Client: Which surface of the FAD assembly factor SdhE does this antibody Fv cover?

Target: MYIINNIGFFMKNEFQNKLIYRSWHRGTKELDLILGNFIENNISSMKEEEIKLYEELLASEDPEIYNWIVKLENSPNKSLDILIKKIRSYLQSNNIDVLN

Starting design: VH: QVQLQESGPGLVKPSETLSLTCTVSGGSISSRGYYWGWIRQPPGKGLEWIGSIVNLDFTLYNPSLKSRVTISVDTSKNQFSLKMNSMTAADTAVYYCARAGGYQEYNGYQYPIDYFDYWGQGTLVTVSS VL: QSALTQPPSVSGAPGQRVAISCTGSSANIRTGSYVHWYQQLPRTAPKLLIYGNDERASGVPDRFSGSQSGTSASLVITGLQPEDEADYFCQSLDSREDAQVFGTGTKVTVL

Predicted structure:
Amino acid sequence: MYIINNIGFFMKNEFQNKLIYRSWHRGTKELDLILGNFIENNISSMKEEEIKLYEELLASEDPEIYNWIVKLENSPNKSLDILIKKIRSYLQSNNIDVLN
Amino acid sequence: QVQLQESGPGLVKPSETLSLTCTVSGGSISSRGYYWGWIRQPPGKGLEWIGSIVNLDFTLYNPSLKSRVTISVDTSKNQFSLKMNSMTAADTAVYYCARAGGYQEYNGYQYPIDYFDYWGQGTLVTVSS
Amino acid sequence: QSALTQPPSVSGAPGQRVAISCTGSSANIRTGSYVHWYQQLPRTAPKLLIYGNDERASGVPDRFSGSQSGTSASLVITGLQPEDEADYFCQSLDSREDAQVFGTGTKVTVL
């Protein structure tokens, strides 16, 4: 119900829309495809804590993000690692071609 | 075909606020997926991105200008605007409005566009006492 | 704000090949980045020339080509024509700042 949380809804929508924008605008084809597709299709089912972790992921350097998701390197902490595994699982399930 | 036209004063006094408007024709500023931006060029120098309004949802600004710039939209007039406070002689430039956005298809995937495909003709703004 | 680095000028005779480099940092140009190019004729607005590293905009002749490798991109003009005398700017995204960044510009002179 879109009225219940008008101020929170407005702030979440702008915040979430900016996260979607940042996910599509990493400036490389591979990361745009990975992150843009993931967040557009998953953000509505993600909890607040998970969205904050996703924001933390986006603040990381692009080579690090690529290495964690595509080259299967471990990230710096367990919470982020769980999110990264969710992203990998999404890519595999949707046959998105940048994983090799 | 989309066309953009800048309008506003050509002369601004130091410390005052520049106010420019870009009028869009041949298309709607309310169309989702487009980014509407301002770029400036000091005489004889290069291009500097000032900021863009994205999908009419939020704005992105050049970090070096962010504290004194506001970009806004008026959908009823099909226009977007630039306000820049505290003008100095260093702000003398040609100011362009431009459109970016939409999606491009590649190998069955859609990618957002981040290049400016339509530009206004530009308007010179001189900051002079 | 860090501009992308381009040579200030390049020149060539009609029919020759010229190349313009565009160099950034890993924050704005790296392997797989998109780099775009604009042509600016005297006293006119910039016009999109090349997008996505190597795609020509509508109406752009095939003597214009682009490429990207490492932290650099290149615009090449073969068969140089007098009407190619203009300023050329590259553009990329600084993904840390969510900011569009233009190159310093290169003047192409046709001798």

Consultant: It covers the helical face bearing Y21 and W24, the following loop from H25 to T28, K29 and L33 beyond that, and the acidic pair E61 and D62. All structures and outcomes here are computed and have not been tested experimentally. H: and L: mark the binder's heavy and light chains, each numbered sequentially; unprefixed residues are the target's.

Client: What happens to binding with H:Y35K/L:D98E?

Consultant: It probably stays level, so the starting design remains the current lead. In CDR-H1, lysine gives up tyrosine's packing on Y21 and hydrogen bond to H25. In CDR-L3, glutamate keeps aspartate's salt bridge to R22, suggesting that either acid can reach it.

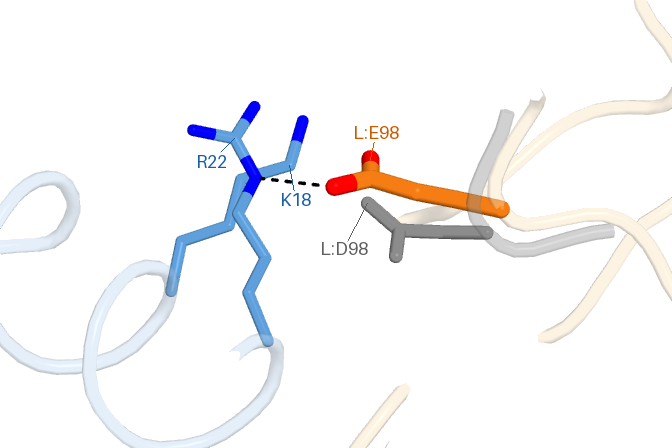
L:D98E near K18 and R22, with the old side chain gray, the new one orange and target residues blue. In every panel, a dashed line is a polar contact in that particular model; the text goes by what most predictions agree on, which may be fewer bonds.

Client: Is H:Q110T/L:R30F/L:L93G predicted to strengthen or weaken binding?

Consultant: Neither, and the lead stands. L:F30 in CDR-L1 loses the salt bridge to D62 but lies against T28, D62 and P63, perhaps compensating. Glycine in CDR-L3 gives up leucine's contact with H25, while H:110 in CDR-H3 stays peripheral.

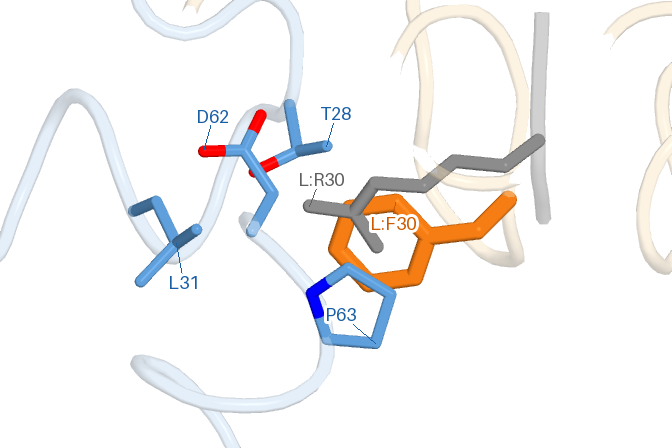
L:R30F with T28, L31, D62 and P63.

Client: If we make H:V54W/L:G32Y/L:Q100Y, do we lose affinity?

Consultant: Yes, predicted affinity falls. In the lead, H:V54 in CDR-H2 rests on Y21, L:Q100 grazes it, and L:G32 in CDR-L1 hydrogen bonds to K29, backbone to backbone. The added rings may crowd these sites, but no reliable complex emerges to show it.

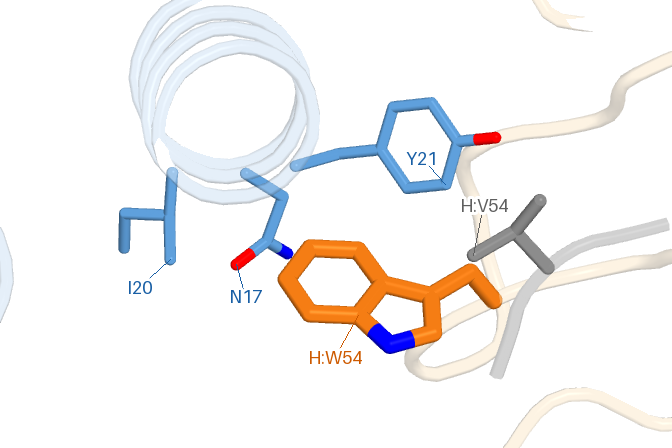
H:V54W with N17, I20 and Y21.

Client: Does H:Y35W/L:L93Y compromise recognition?

Consultant: Yes, recognition is expected to suffer. Both original residues touch H25, so larger side chains may not fit around it. The variant's placement is too uncertain to confirm that.

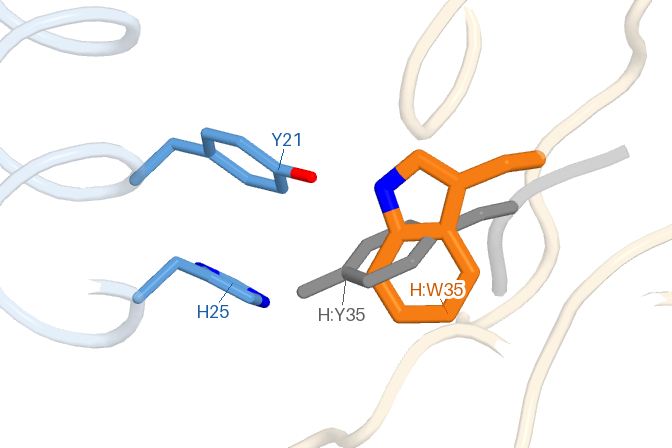
H:Y35W with Y21 and H25.

Client: How does binding respond to H:V54M/H:P112H/L:R30A?

Consultant: It probably deteriorates. The substitutions replace valine on Y21, the CDR-H3 proline on W24 and H25, and the arginine paired with D62. Without a dependable structure, their effects cannot be separated.

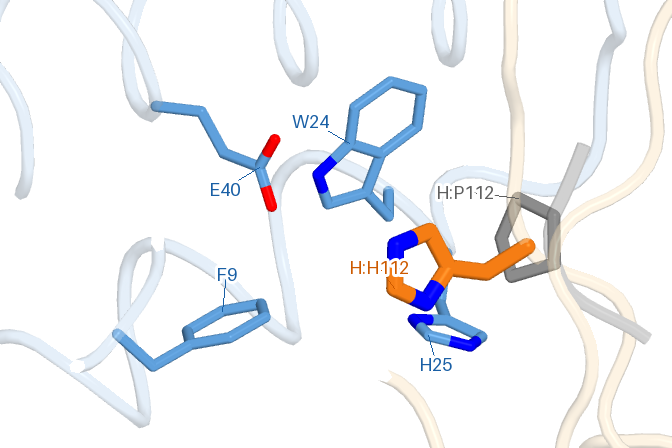
H:P112H with F9, W24, H25 and E40.

Client: Is H:F58T/H:L60I/H:Y106W predicted to bind more or less strongly?

Consultant: More strongly, and it becomes the current lead. In CDR-H3, tyrosine only brushed K29, whereas tryptophan packs against K29 and against D97 and V98 in the target's C-terminal tail. Its broader ring plausibly spans the two regions. In CDR-H2, threonine keeps only K18 from phenylalanine's wide footprint, and isoleucine touches K18 as well as Y21. The gain belongs to the set.

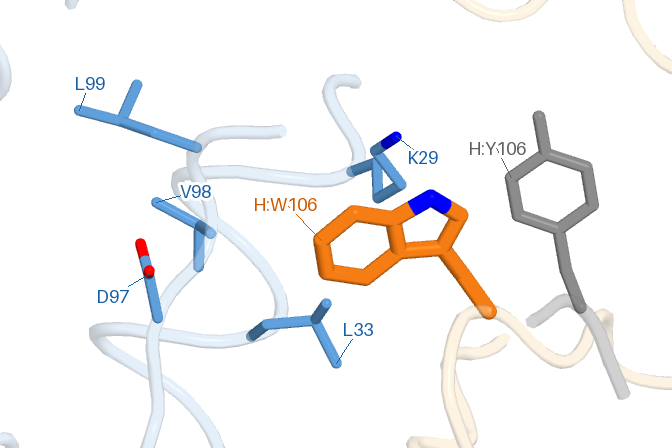
H:Y106W with K29, L33, D97, V98 and L99.

Client: Do we lose affinity with L:S33E/L:D98E?

Consultant: Yes, predicted affinity falls sharply, with no trustworthy binding mode. L:D98E preserved the R22 salt bridge earlier, so suspicion falls on L:S33E. That CDR-L1 serine sits by G27 and T28, where a longer, charged side chain may be hard to accommodate.

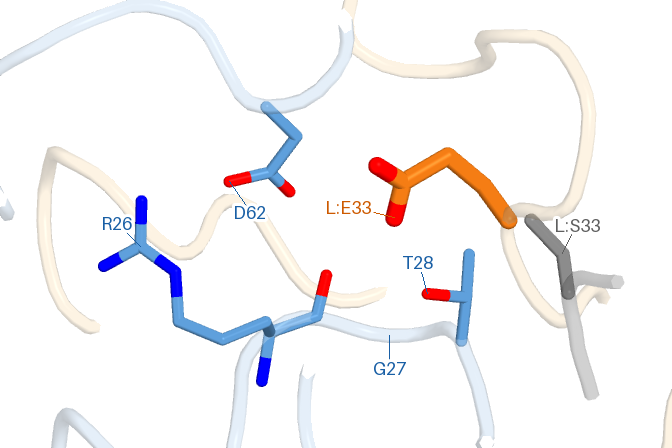
L:S33E with R26, G27, T28 and D62.

Client: Is recognition compromised by H:N55L/H:W106V?

Consultant: Yes, severely in the prediction, and the binder has no clear placement. H:N55 in CDR-H2 had no stable contact to lose, so the likelier cause is that valine cannot cover K29, D97 and V98 as tryptophan does.

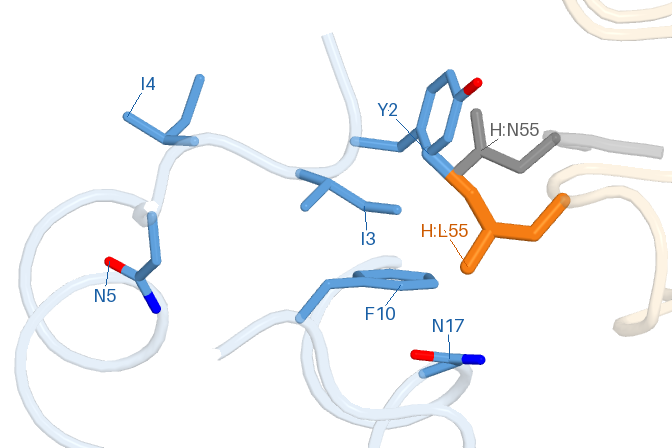
H:N55L with Y2, I3, I4, N5, F10 and N17.

Client: What happens to binding with H:Y35W/H:I60V/L:G32P?

Consultant: It probably deteriorates greatly. Tryptophan removes the hydroxyl available to H25, valine shortens the side chain on K18 and Y21, and proline constrains the backbone beside G27 to E30. Any of these could matter, and the modelled complex is too uncertain to tell.

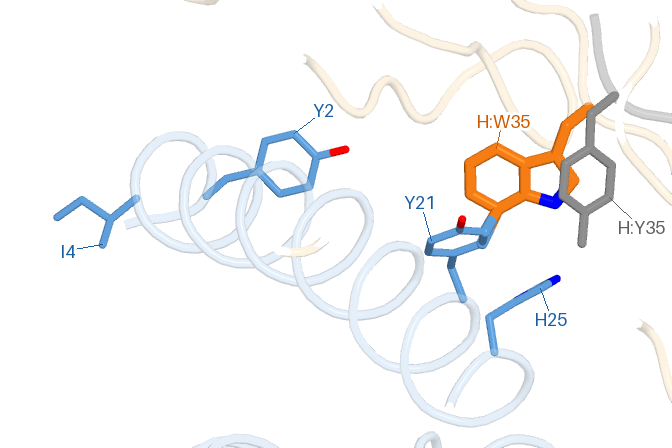
H:Y35W with Y2, I4, Y21 and H25.

Client: Is H:I60L/H:W106Y predicted to strengthen or weaken binding?

Consultant: To weaken it greatly, leaving no convincing complex. These reversions leave H:F58T as the only change from the start, so threonine alone does not explain the earlier gain. Tryptophan's reach to the tail, isoleucine's fit on K18 and Y21, or both appear necessary.

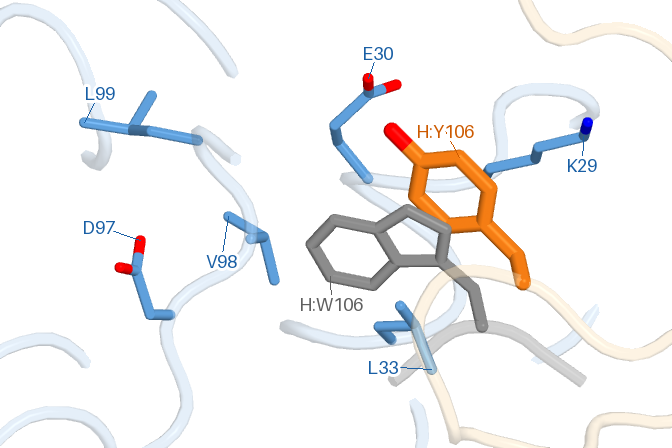
H:W106Y with K29, E30, L33, D97, V98 and L99.

Client: Does H:R32F/H:Y109R cost us affinity?

Consultant: No, we are predicted to gain it, and this becomes the current lead. In CDR-H1, arginine only skimmed N6, while phenylalanine meets hydrophobic I3. In CDR-H3, H:R109 keeps tyrosine's contact with I96, gives up L33, and shifts its backbone hydrogen bond from N95 to N94. H:N107 also gains a bond to the D97 backbone, although L:Y34 loses its hold on K29. Better engagement of the target's ends may explain the gain.

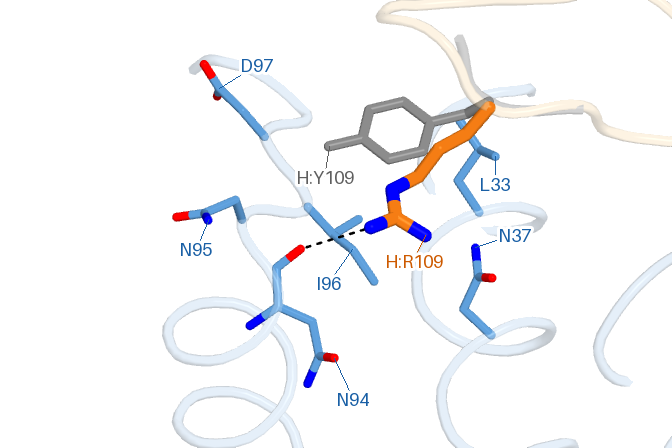
H:Y109R with L33, N37, N94, N95, I96 and D97.

Client: Does H:Y103M/H:P112A compromise recognition?

Consultant: Yes, a large loss is expected. These CDR-H3 substitutions remove a ring on Y2 and the proline against W24 and H25. Proline may also hold the loop in shape, but there is no reliable structure to check.

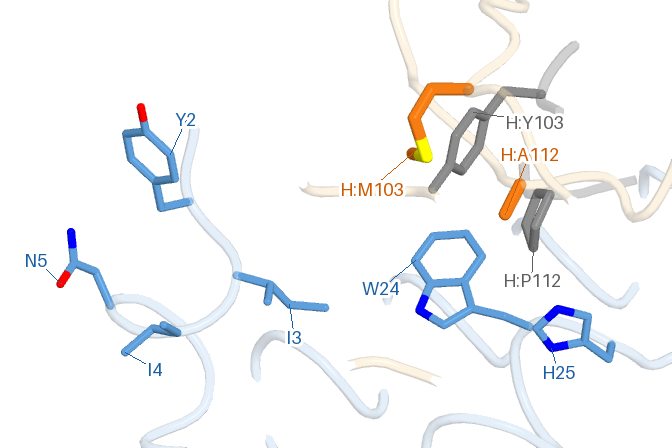
H:P112A and H:Y103M with Y2, I3, I4, N5, W24 and H25.

Client: What does H:R109M/H:D114Y do to binding?

Consultant: It probably weakens it. Methionine packs on L33 and I96 but loses the hydrogen bond to N94. Tyrosine, further along CDR-H3, trades aspartate's bond to H25 for packing on Y21. The H:N107 bond to D97 also goes. Extra packing apparently fails to repay these polar contacts.

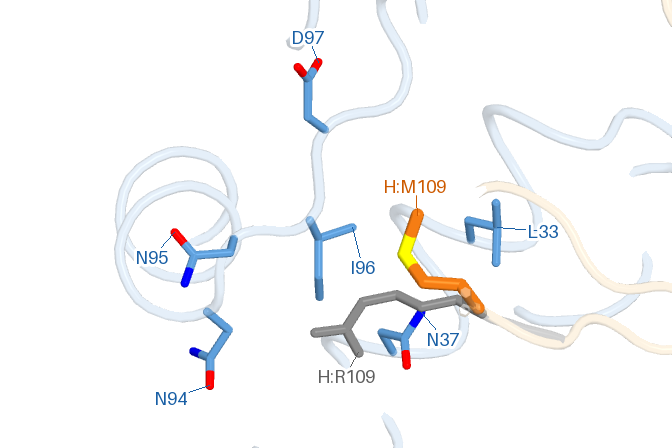
H:R109M with L33, N37, N94, N95, I96 and D97.

Client: Is H:N107R/L:T31S predicted to strengthen or weaken binding?

Consultant: To strengthen it, making this the current lead. Arginine retains asparagine's bond to the D97 backbone, adds one to the L99 backbone, and packs against D97 while forming a salt bridge with it. A long, positive hydrogen bond donor suits this acidic tail. L:31 in CDR-L1 only grazes T28 and E30 either way, so arginine is the likelier contributor.

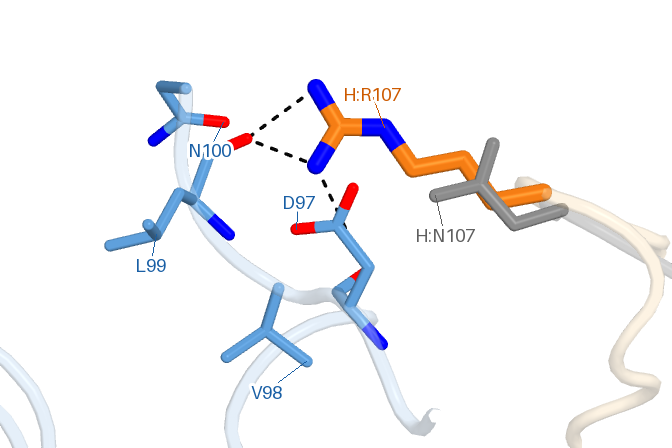
H:N107R with D97, V98, L99 and N100.

Client: If we make H:N55L/H:D57E, do we lose affinity?

Consultant: No, predicted affinity holds, and the lead is unchanged. Both CDR-H2 positions are marginal here: leucine loses a faint contact with I4, and the acid drifts from N17 toward M11 and E14. The L:R30 salt bridge also disappears with no evident net cost. Tolerating H:N55L here supports suspecting H:W106V in the earlier pair.

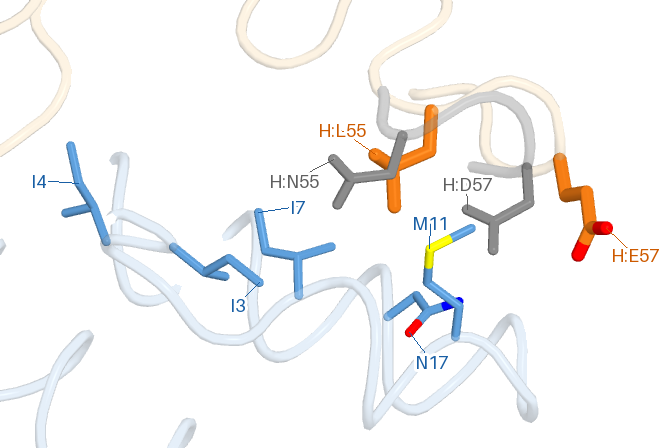
H:N55L and H:D57E with I3, I4, I7, M11 and N17.

Client: Does L:G32P/L:L93Y compromise recognition?

Consultant: Yes, heavily in the prediction. Proline, which has no amide hydrogen, loses glycine's backbone bond to K29. Tyrosine keeps leucine's contact with H25 but moves from G27 to Y21, while H:Y35 loses its contacts with Y21 and H25. The new ring may be displacing it.

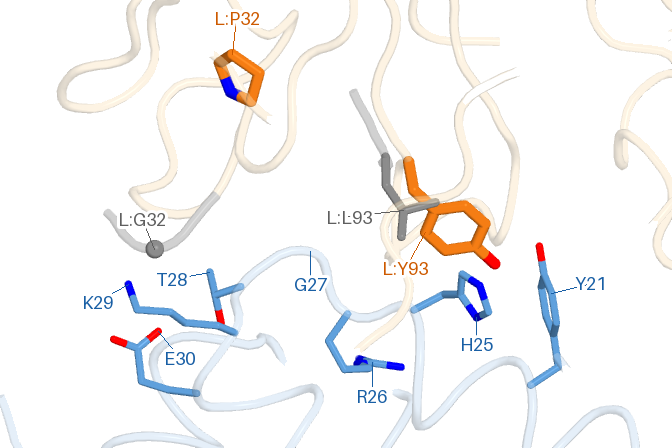
L:L93Y and L:G32P with Y21, H25, R26, G27, T28, K29 and E30.

Client: Which design is best overall?

Consultant: The current lead, carrying H:R32F/H:F58T/H:L60I/H:Y106W/H:N107R/H:Y109R/L:T31S. It is predicted to bind far better than the start, with a confidently modelled interface.

Final design: VH: QVQLQESGPGLVKPSETLSLTCTVSGGSISSFGYYWGWIRQPPGKGLEWIGSIVNLDTTIYNPSLKSRVTISVDTSKNQFSLKMNSMTAADTAVYYCARAGGYQEWRGRQYPIDYFDYWGQGTLVTVSS VL: QSALTQPPSVSGAPGQRVAISCTGSSANIRSGSYVHWYQQLPRTAPKLLIYGNDERASGVPDRFSGSQSGTSASLVITGLQPEDEADYFCQSLDSREDAQVFGTGTKVTVL

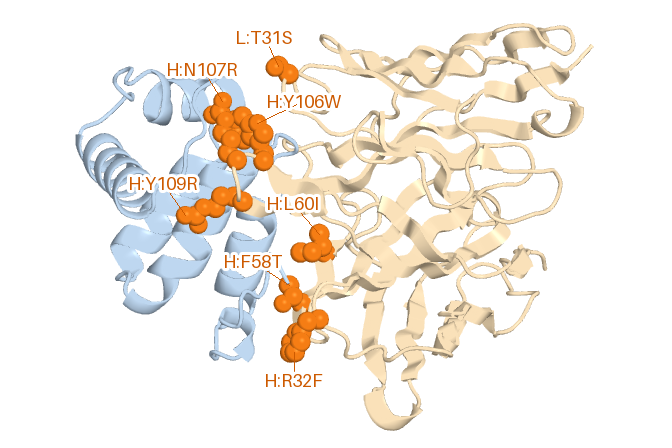
The whole final complex, with the target pale blue, the binder pale orange and side chains that differ from the start as orange spheres.

Client: What does this target want from a binder?

Consultant: The predictions favor a CDR-H3 that grips the tail: tryptophan at H:106 spanning K29, E30, L33 and V98, and arginines at H:107 and H:109 bonding to the tail's backbone, with H:R107 also pairing with D97.

Around Y21, W24 and H25, they favor keeping compact hydrophobic residues at H:V54, H:I60, H:P112 and L:L93, with H:Y35 and H:D114 as hydrogen bond partners for H25. The G27 to K29 stretch suits small L:G32 and L:S33, and R22 suits an acid at L:98. H:55, H:57 and L:30 have some latitude.

They disfavor larger rings around Y21 and H25, shrinking H:W106, replacing H:P112, and putting bulk, proline or glutamate at those small CDR-L1 positions. Since substitutions came in groups, each individual preference remains an inference.